Researcher: How does a small helical protein grip a β-sheet face that mixes exposed hydrophobic side chains with charged ones? The target is a DUF3617 family protein from Rhodobacterales.

Target sequence: MHRLTCLTAMICLPALAQAAPWHGIWSAEPDWCVNAERIGSVTPAPILLSASEMLGYENSCDITAVDEVDGLSAWQIDITCQSEGDLYEERRLIMVDGDRMWMWFGADEPLLFTRCPA

Starting binder: MKKSDKEDYEAFKRRFKKISEQLSKRNDPEAKRLIAEFAKIEKENEGNPKGLFKIFGKLLKILLK

Here is the predicted structure of the unmutated complex.
């Protein structure tokens, strides 16, 4: 009896849920996905996007705001980053279509990323 | 144009229809100009995605205002 309740409780606490399609490990070149478990330590490497962080080579950013573009699978994220000891604030616009993500770093054309395999 | 580039372009075209519908409700002159520019480039370049991705980003920023 209580054993089944414990199993149900474990299932009801899904700490593993991905909140948004833009979360994941994303790479500008597919070959860089071999370094997915060493993000921050090696180059070339993919980047990690989670609910609270954007991580890359020698680069660590907190995501401080997320604004969804309703119905377009697109988001604007505000980030506070530390790189080489300097703190700076940036804004990224992103759009996701399946395993592809376009990221705008400003007014120029976006960069294309591909999702790394799990 | 590569097959993957064409698929990416078509993904943007589908979203462009949605963004045009949303922006039509705002009476925003810059949005109207960008929508017209997008349509012109699309017609004149027969699916060349260059420049369209840049305009799309500008339209998304207007939606976020």

Modeller: It has to cover the greasy parts while leaving nearby charges with water or a partner. The binder's first and third helices lie across the target's Leu93, Met95, Trp102 and Trp104, with Asp97 and Arg100 alongside. The binder has 65 residues, so every higher number here belongs to the target. All structures and outcomes come from calculation, not experiment.

Researcher: What happens with Phe56 to Leu and Leu64 to Trp?

Modeller: Computed binding goes down sharply. In the starting design, our baseline, Phe56 rests on Met95 and Trp104, and Leu64 on Asp67, Val69 and Gln76. The variant has no reliable placement, so lost aromatic contact and excess bulk are only possible explanations.

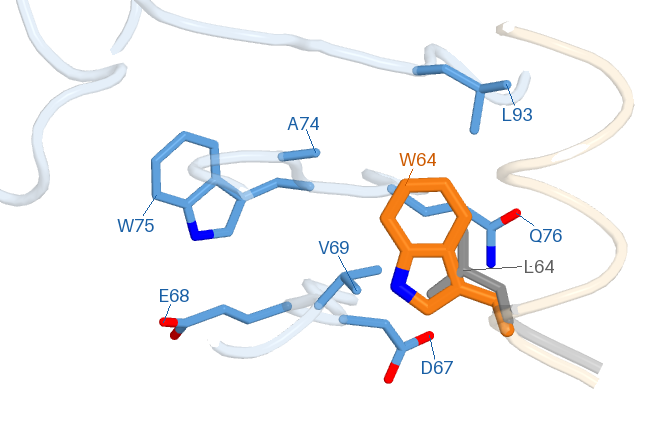
Leu64 to Trp near the target's Asp67, Val69 and Gln76, with the old side chain gray, the new one orange and target residues blue. Dashes in these pictures mark polar contacts in a single prediction; the description keeps to bonds found in a majority of the models.

Researcher: And Asp8 to Tyr, Leu60 to Val and Leu63 to Val?

Modeller: That ranks lower. Tyr8 reaches Leu112 but gives up the salt bridge to Arg100. The shorter Val60 loses Ala74 and Trp104, Val63 only grazes Val69, and the binder's Phe12 comes off Met95 and Trp104. Thinner packing and the missing charge pair could both contribute.

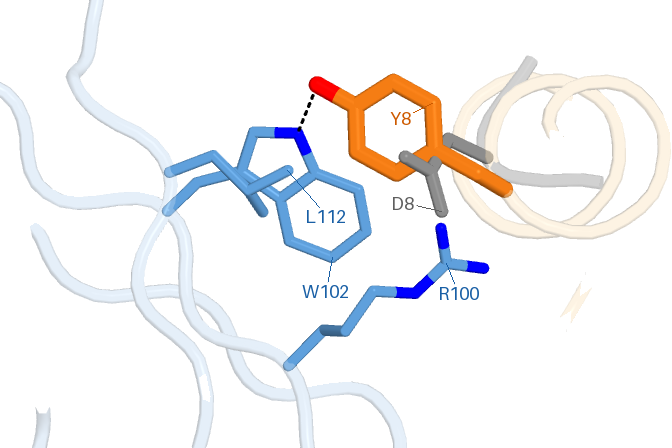
Asp8 to Tyr beside the target's Arg100, Trp102 and Leu112.

Researcher: How about Arg15 to Leu, Lys54 to Asp and Leu60 to Phe?

Modeller: The calculation strongly disfavors it and finds no convincing arrangement. Arg15 normally pairs with Asp97 and hydrogen-bonds to the backbone of Leu72 and Val96, which a leucine side chain cannot do. Asp54 would also bring negative charge near Asp108, and Phe60 adds bulk.

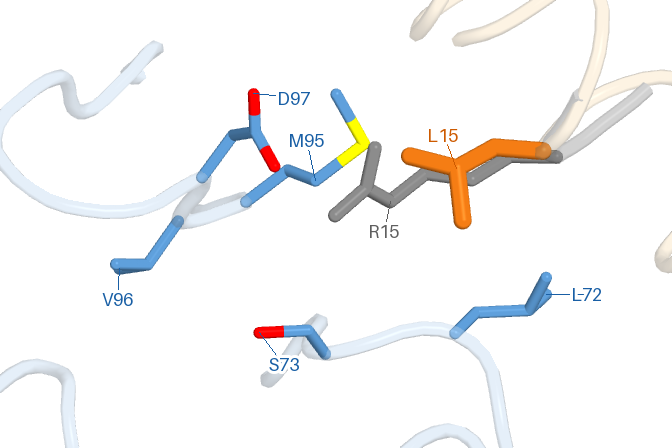
Arg15 to Leu, laid onto the baseline pose, near the target's Leu72, Val96 and Asp97.

Researcher: What of Lys54 to Tyr with Leu64 to Met?

Modeller: Predicted affinity is essentially unchanged, so the baseline stays. Met64 meets the same residues as leucine, fitting for another flexible hydrophobic side chain. Tyr54 keeps Ala107 but loses Asp108. Elsewhere, the binder's Phe53 gains Trp102, while Gly51 loses its backbone hydrogen bond to Glu109.

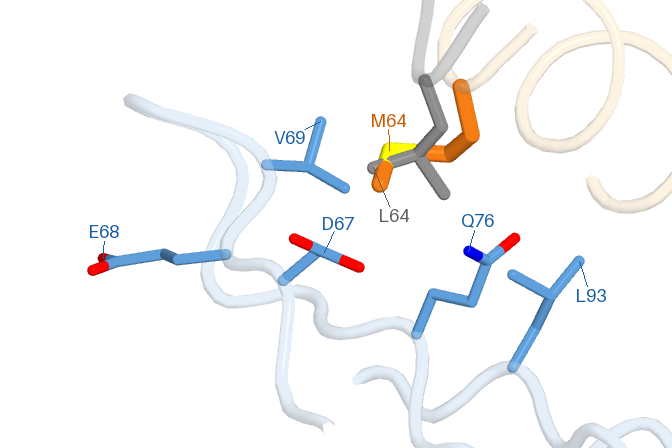
Leu64 to Met near the target's Asp67, Val69 and Gln76.

Researcher: Take Arg15 to Val, Leu60 to Val and Lys61 to Ala.

Modeller: It ranks far lower, with no trustworthy pose. All three side chains shrink, which would remove Arg15's polar bonds and reduce the cover that Leu60 and Lys61 give Leu93. Their shares of the loss cannot be separated.

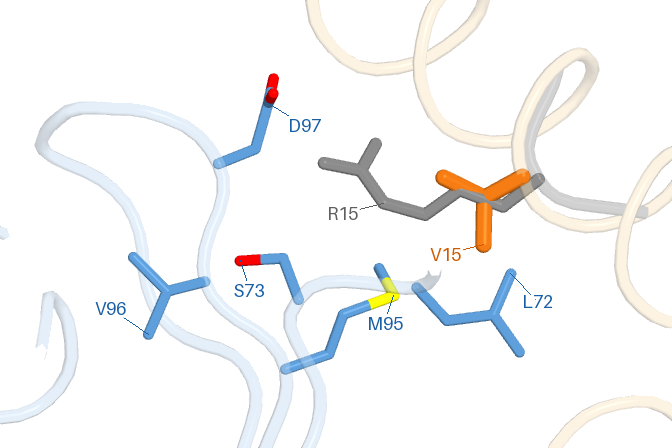
Arg15 to Val, superimposed on the baseline pose, near the target's Leu72, Met95 and Asp97.

Researcher: Where do Asp8 to Asn, Ala11 to Ile and Leu64 to Phe lead?

Modeller: Computed binding goes up, and all three enter the baseline. Ala11 hardly reaches Asp97, whereas Ile11 lies against it and Trp102. Phe64 keeps leucine's partners and adds Glu68, Trp75 and Leu93. Asn8 hydrogen-bonds to Arg100, while the binder's Glu7 takes over the salt bridge. The larger hydrophobic groups plausibly fill spare room, though no change is isolated.

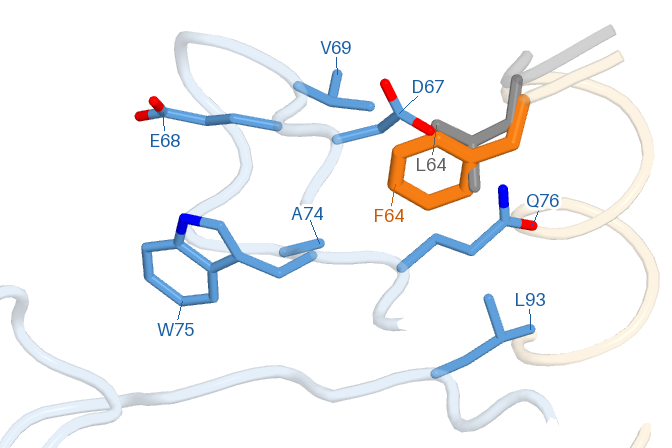
Leu64 to Phe among the target's Asp67, Glu68, Val69, Trp75, Gln76 and Leu93.

Researcher: What about Glu7 to Asp, Lys18 to Arg and Ile19 to Asn?

Modeller: Predicted affinity decreases steeply, and the binder's position becomes uncertain. In the baseline, Lys18 and Ile19 both touch Leu72. A polar Asn19 would suit that leucine poorly, and the shorter Asp7 might struggle to reach Arg100.

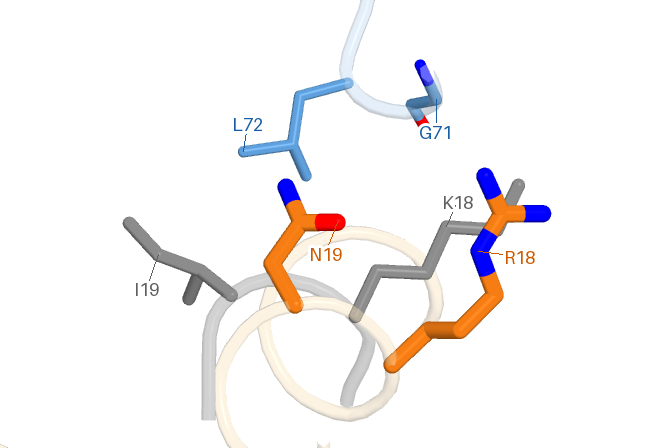
Ile19 to Asn and Lys18 to Arg, laid onto the baseline pose, beside the target's Gly71 and Leu72.

Researcher: And Ser4 to His, Glu7 to Ile and Phe12 to Tyr?

Modeller: That is heavily disfavored by the calculation. His4 gains a hydrogen bond to Arg100, but Ile7 cannot keep the salt bridge. Phe12 sits on Met95, Trp102 and Trp104, whereas Tyr12 makes no consistent contact. Its hydroxyl may be hard to accommodate in that hydrophobic patch.

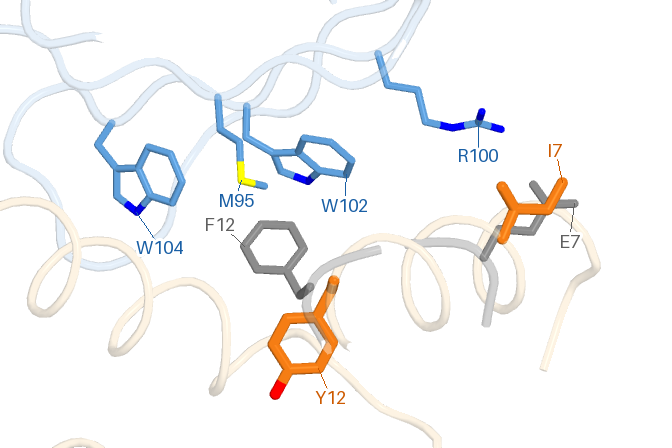
Phe12 to Tyr and Glu7 to Ile near the target's Met95, Arg100, Trp102 and Trp104.

Researcher: How do Gln22 to Val, Lys54 to Asn and Gly57 to Ala fare?

Modeller: Computed binding goes down a long way. Val22 trades a hydrogen bond to Asp70's backbone for contact with Leu72, Asn54 still touches Asp108, and Ala57 presses on Trp104. Two other hydrogen bonds disappear, from Arg15 to Val96 and from Phe53's backbone to Trp104. The added methyl at 57 might be nudging the helix away.

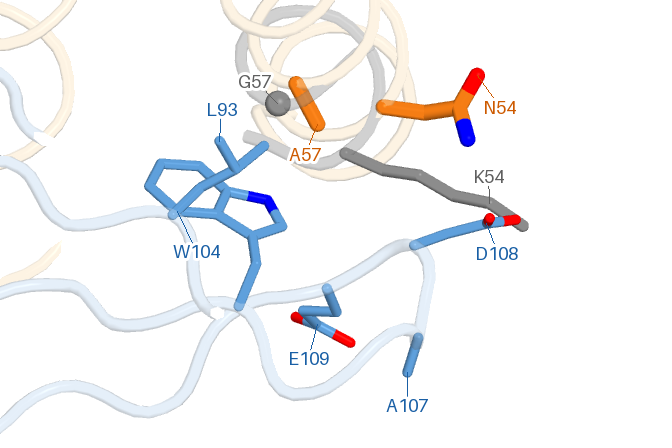
Lys54 to Asn and Gly57 to Ala near the target's Trp104 and Asp108.

Researcher: Consider Arg15 to Lys, Phe53 to Gln and Leu63 to Tyr.

Modeller: The variant ranks much lower. Lys15 keeps the hydrogen bond to Leu72 but loses those to Val96 and the salt bridge with Asp97, suggesting that charge alone cannot replace arginine's broad guanidinium group. Gln53 and Tyr63 retain the old contacts, while Leu60 moves from Trp104 to Leu93.

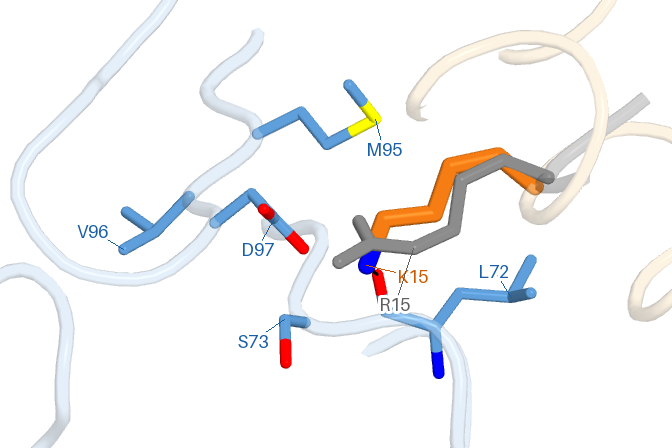
Arg15 to Lys near the target's Leu72, Val96 and Asp97.

Researcher: What comes of Glu7 to Arg, Phe56 to Ile and Lys61 to Phe?

Modeller: Predicted affinity decreases. Arg7 puts a positive charge beside Arg100, turning attraction into likely repulsion. Ile56 keeps Trp104 but loses Met95. Phe61 makes fuller contact with Leu93, apparently without compensating.

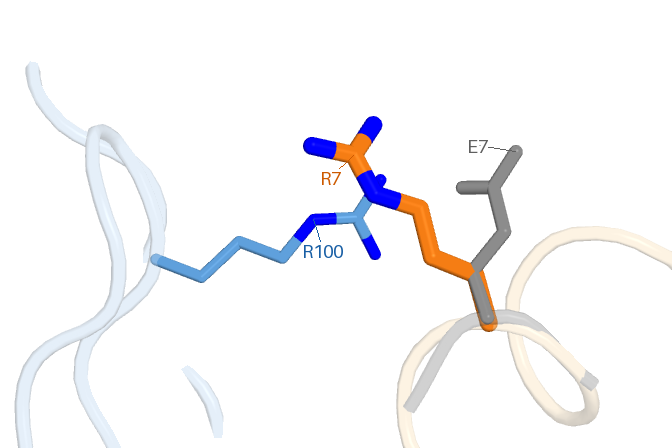
Glu7 to Arg beside the target's Arg100.

Researcher: And Arg15 to Trp, Leu63 to Met and Phe64 to Ile?

Modeller: The calculation disfavors this by a wide margin. Trp15 hydrogen-bonds to Asp97, but the salt bridge and both bonds to the target backbone are gone. Met63 still meets Val69, while Ile64 keeps only Val69 and Gln76 from phenylalanine's wider footprint.

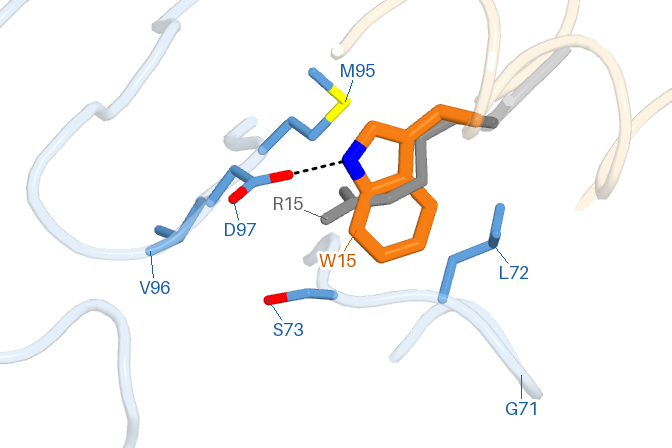
Arg15 to Trp near the target's Leu72, Ser73, Met95 and Asp97.

Researcher: Suppose Glu7 to Tyr, Ile11 to Asn and Phe64 to Trp.

Modeller: Computed binding goes down markedly, and no dependable complex emerges. The changes would remove the charge facing Arg100 and put a polar group against Trp102. Both variants with Trp64 lack a reliable pose, which hints at a size limit, though each carries other changes.

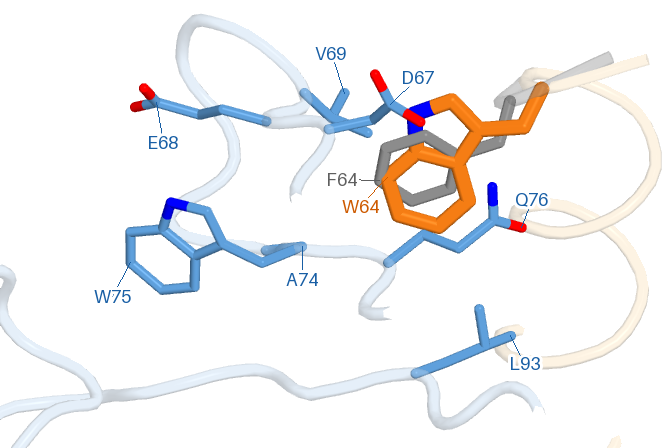
Phe64 to Trp near the target's Asp67, Val69, Gln76 and Leu93.

Researcher: What about Phe56 to Glu with Leu63 to Pro?

Modeller: It ranks lower. Glu56 touches Trp104 but not Met95, and Pro63, a poor fit for a helix, leaves Val69. The binder shifts, gaining backbone hydrogen bonds to Gln76 and Arg91 while Asn8 loses Arg100 and Trp102.

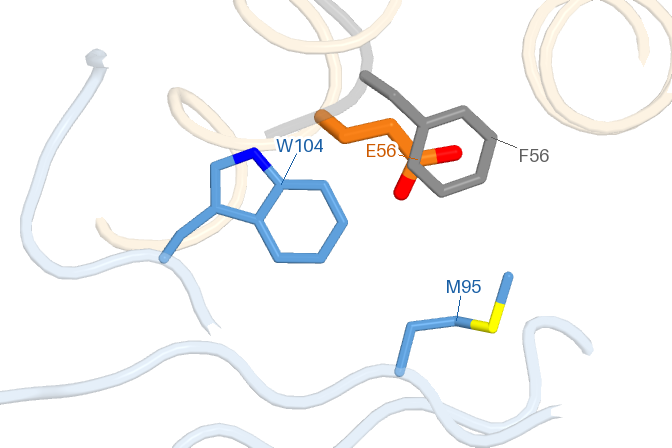
Phe56 to Glu near the target's Met95 and Trp104.

Researcher: And Asn8 to Ser with Arg15 to Lys?

Modeller: The pair is disfavored by the calculation. Ser8 hydrogen-bonds to Trp102 in place of Arg100. Lys15 keeps only its contact with Met95, again failing to reproduce arginine's polar network.

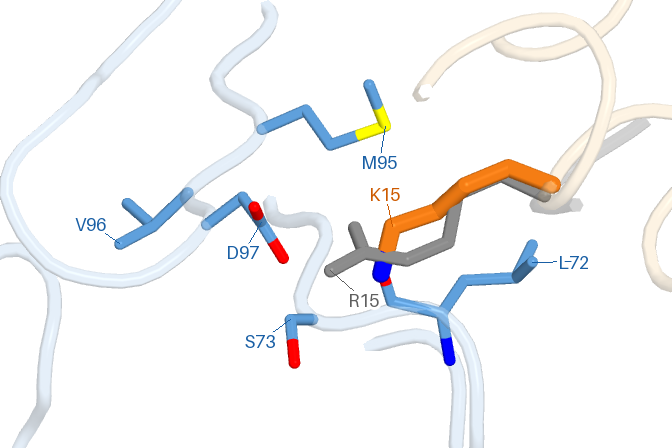
Arg15 to Lys beside the target's Leu72, Met95, Val96 and Asp97.

Researcher: How does Asn8 to Met with Arg15 to Trp compare?

Modeller: Predicted affinity decreases greatly. Met8 keeps Trp102 but loses the hydrogen bond to Arg100. Trp15 lies against Met95, Val96, Asp97 and Trp102 without polar bonds, and Phe12 loses Met95 and Trp104. The bulky indole may be displacing its neighbor.

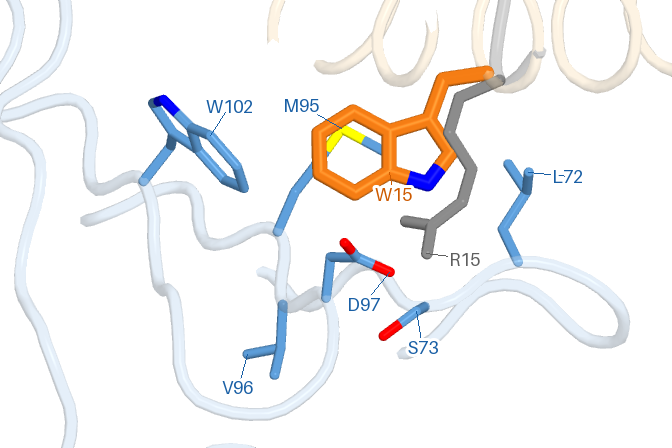
Arg15 to Trp near the target's Met95, Val96, Asp97 and Trp102.

Researcher: What of Phe12 to Ile, Arg15 to Tyr and Phe64 to Tyr?

Modeller: That ranks far lower and yields no credible placement. It removes the ring resting on Met95 and both tryptophans, takes away Asp97's charged partner and adds a hydroxyl at 64. Any of these could matter.

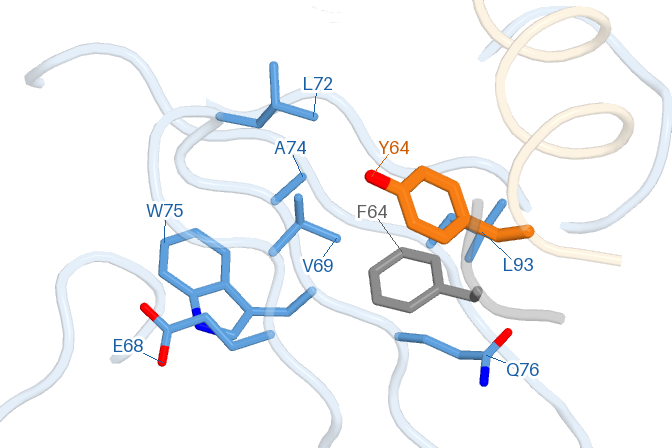
Phe64 to Tyr, superimposed on the baseline pose, near the target's Val69, Trp75, Gln76 and Leu93.

Researcher: And Asn8 to Asp with Lys18 to Ile?

Modeller: Predicted affinity increases, and both changes join the baseline. Asp8 restores its original salt bridge with Arg100, while Glu7 lets go. Ile18 loses lysine's hydrogen bond to the Gly71 backbone but stays on Leu72, a natural partner for a hydrophobic side chain. Leu60 also gains Leu93. Either change could account for the improvement.

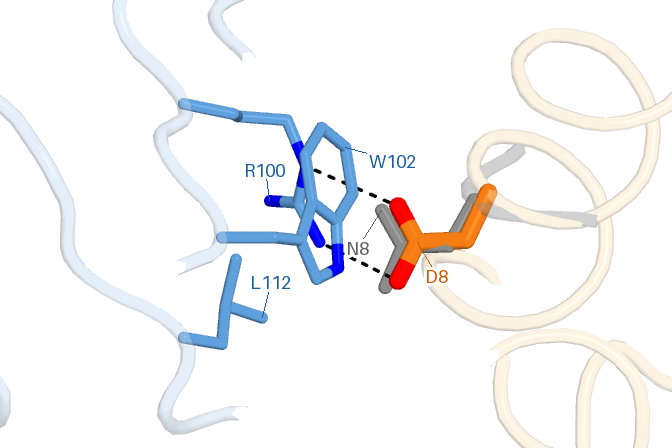
Asn8 to Asp beside the target's Arg100 and Trp102.

Researcher: What happens with Lys2 to Ser, Phe53 to Gln and Lys61 to Met?

Modeller: Computed binding goes down substantially. Position 2 makes no lasting contact either way. Gln53 keeps the backbone hydrogen bond to Trp104 but loses Trp102, and Met61 moves from Leu93 to Trp104 and Gly106. Leu60 loses Trp104 and Leu63 loses Val69, suggesting that the third helix sits less well.

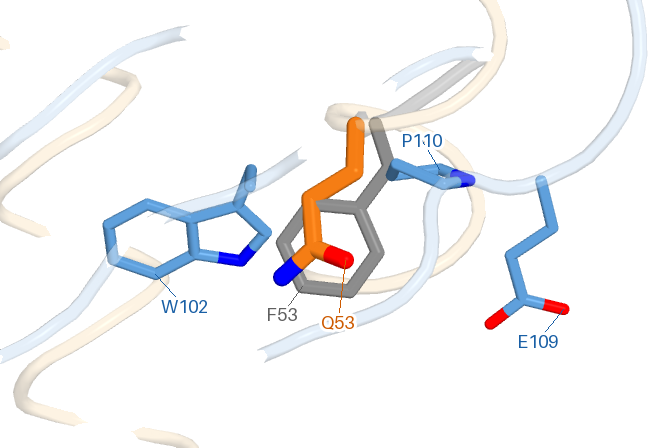
Phe53 to Gln near the target's Trp102 and Pro110.

Researcher: Which design is best overall?

Modeller: The one carrying Ala11 to Ile, Lys18 to Ile and Leu64 to Phe, with Asp8 as it began. It ranks far higher than the start, and its predicted interface is confident.

Final binder: MKKSDKEDYEIFKRRFKIISEQLSKRNDPEAKRLIAEFAKIEKENEGNPKGLFKIFGKLLKILFK

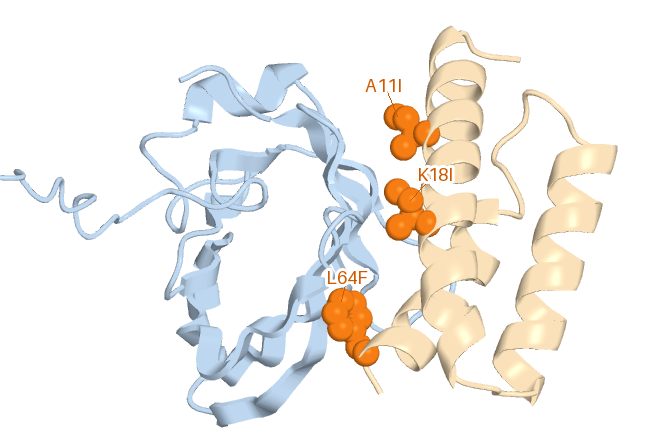
The whole final complex, with the target pale blue, the binder pale orange and side chains that differ from the start as orange spheres.

Researcher: So what does this target want from a binder?

Modeller: The predictions favor a hydrophobic center, with the binder's Phe12, Phe53, Phe56 and Leu60 covering the target's Leu93, Met95, Trp102 and Trp104. Around it, they favor Ile11 against Trp102, aliphatic side chains at 18 and 19 against Leu72, Leu63 on Val69, and Phe64 spreading between Asp67, Gln76 and Leu93.

They also favor specific polar partners: Arg15 for Asp97 and the nearby backbone, an acid at 8 or 7 for Arg100, and Gln22 for the backbone of Asp70. They disfavor variants that replace Arg15, put positive charge beside Arg100, make the central side chains smaller or more polar, or place tryptophan at 64. Since the changes come in groups, each single-position preference remains an inference.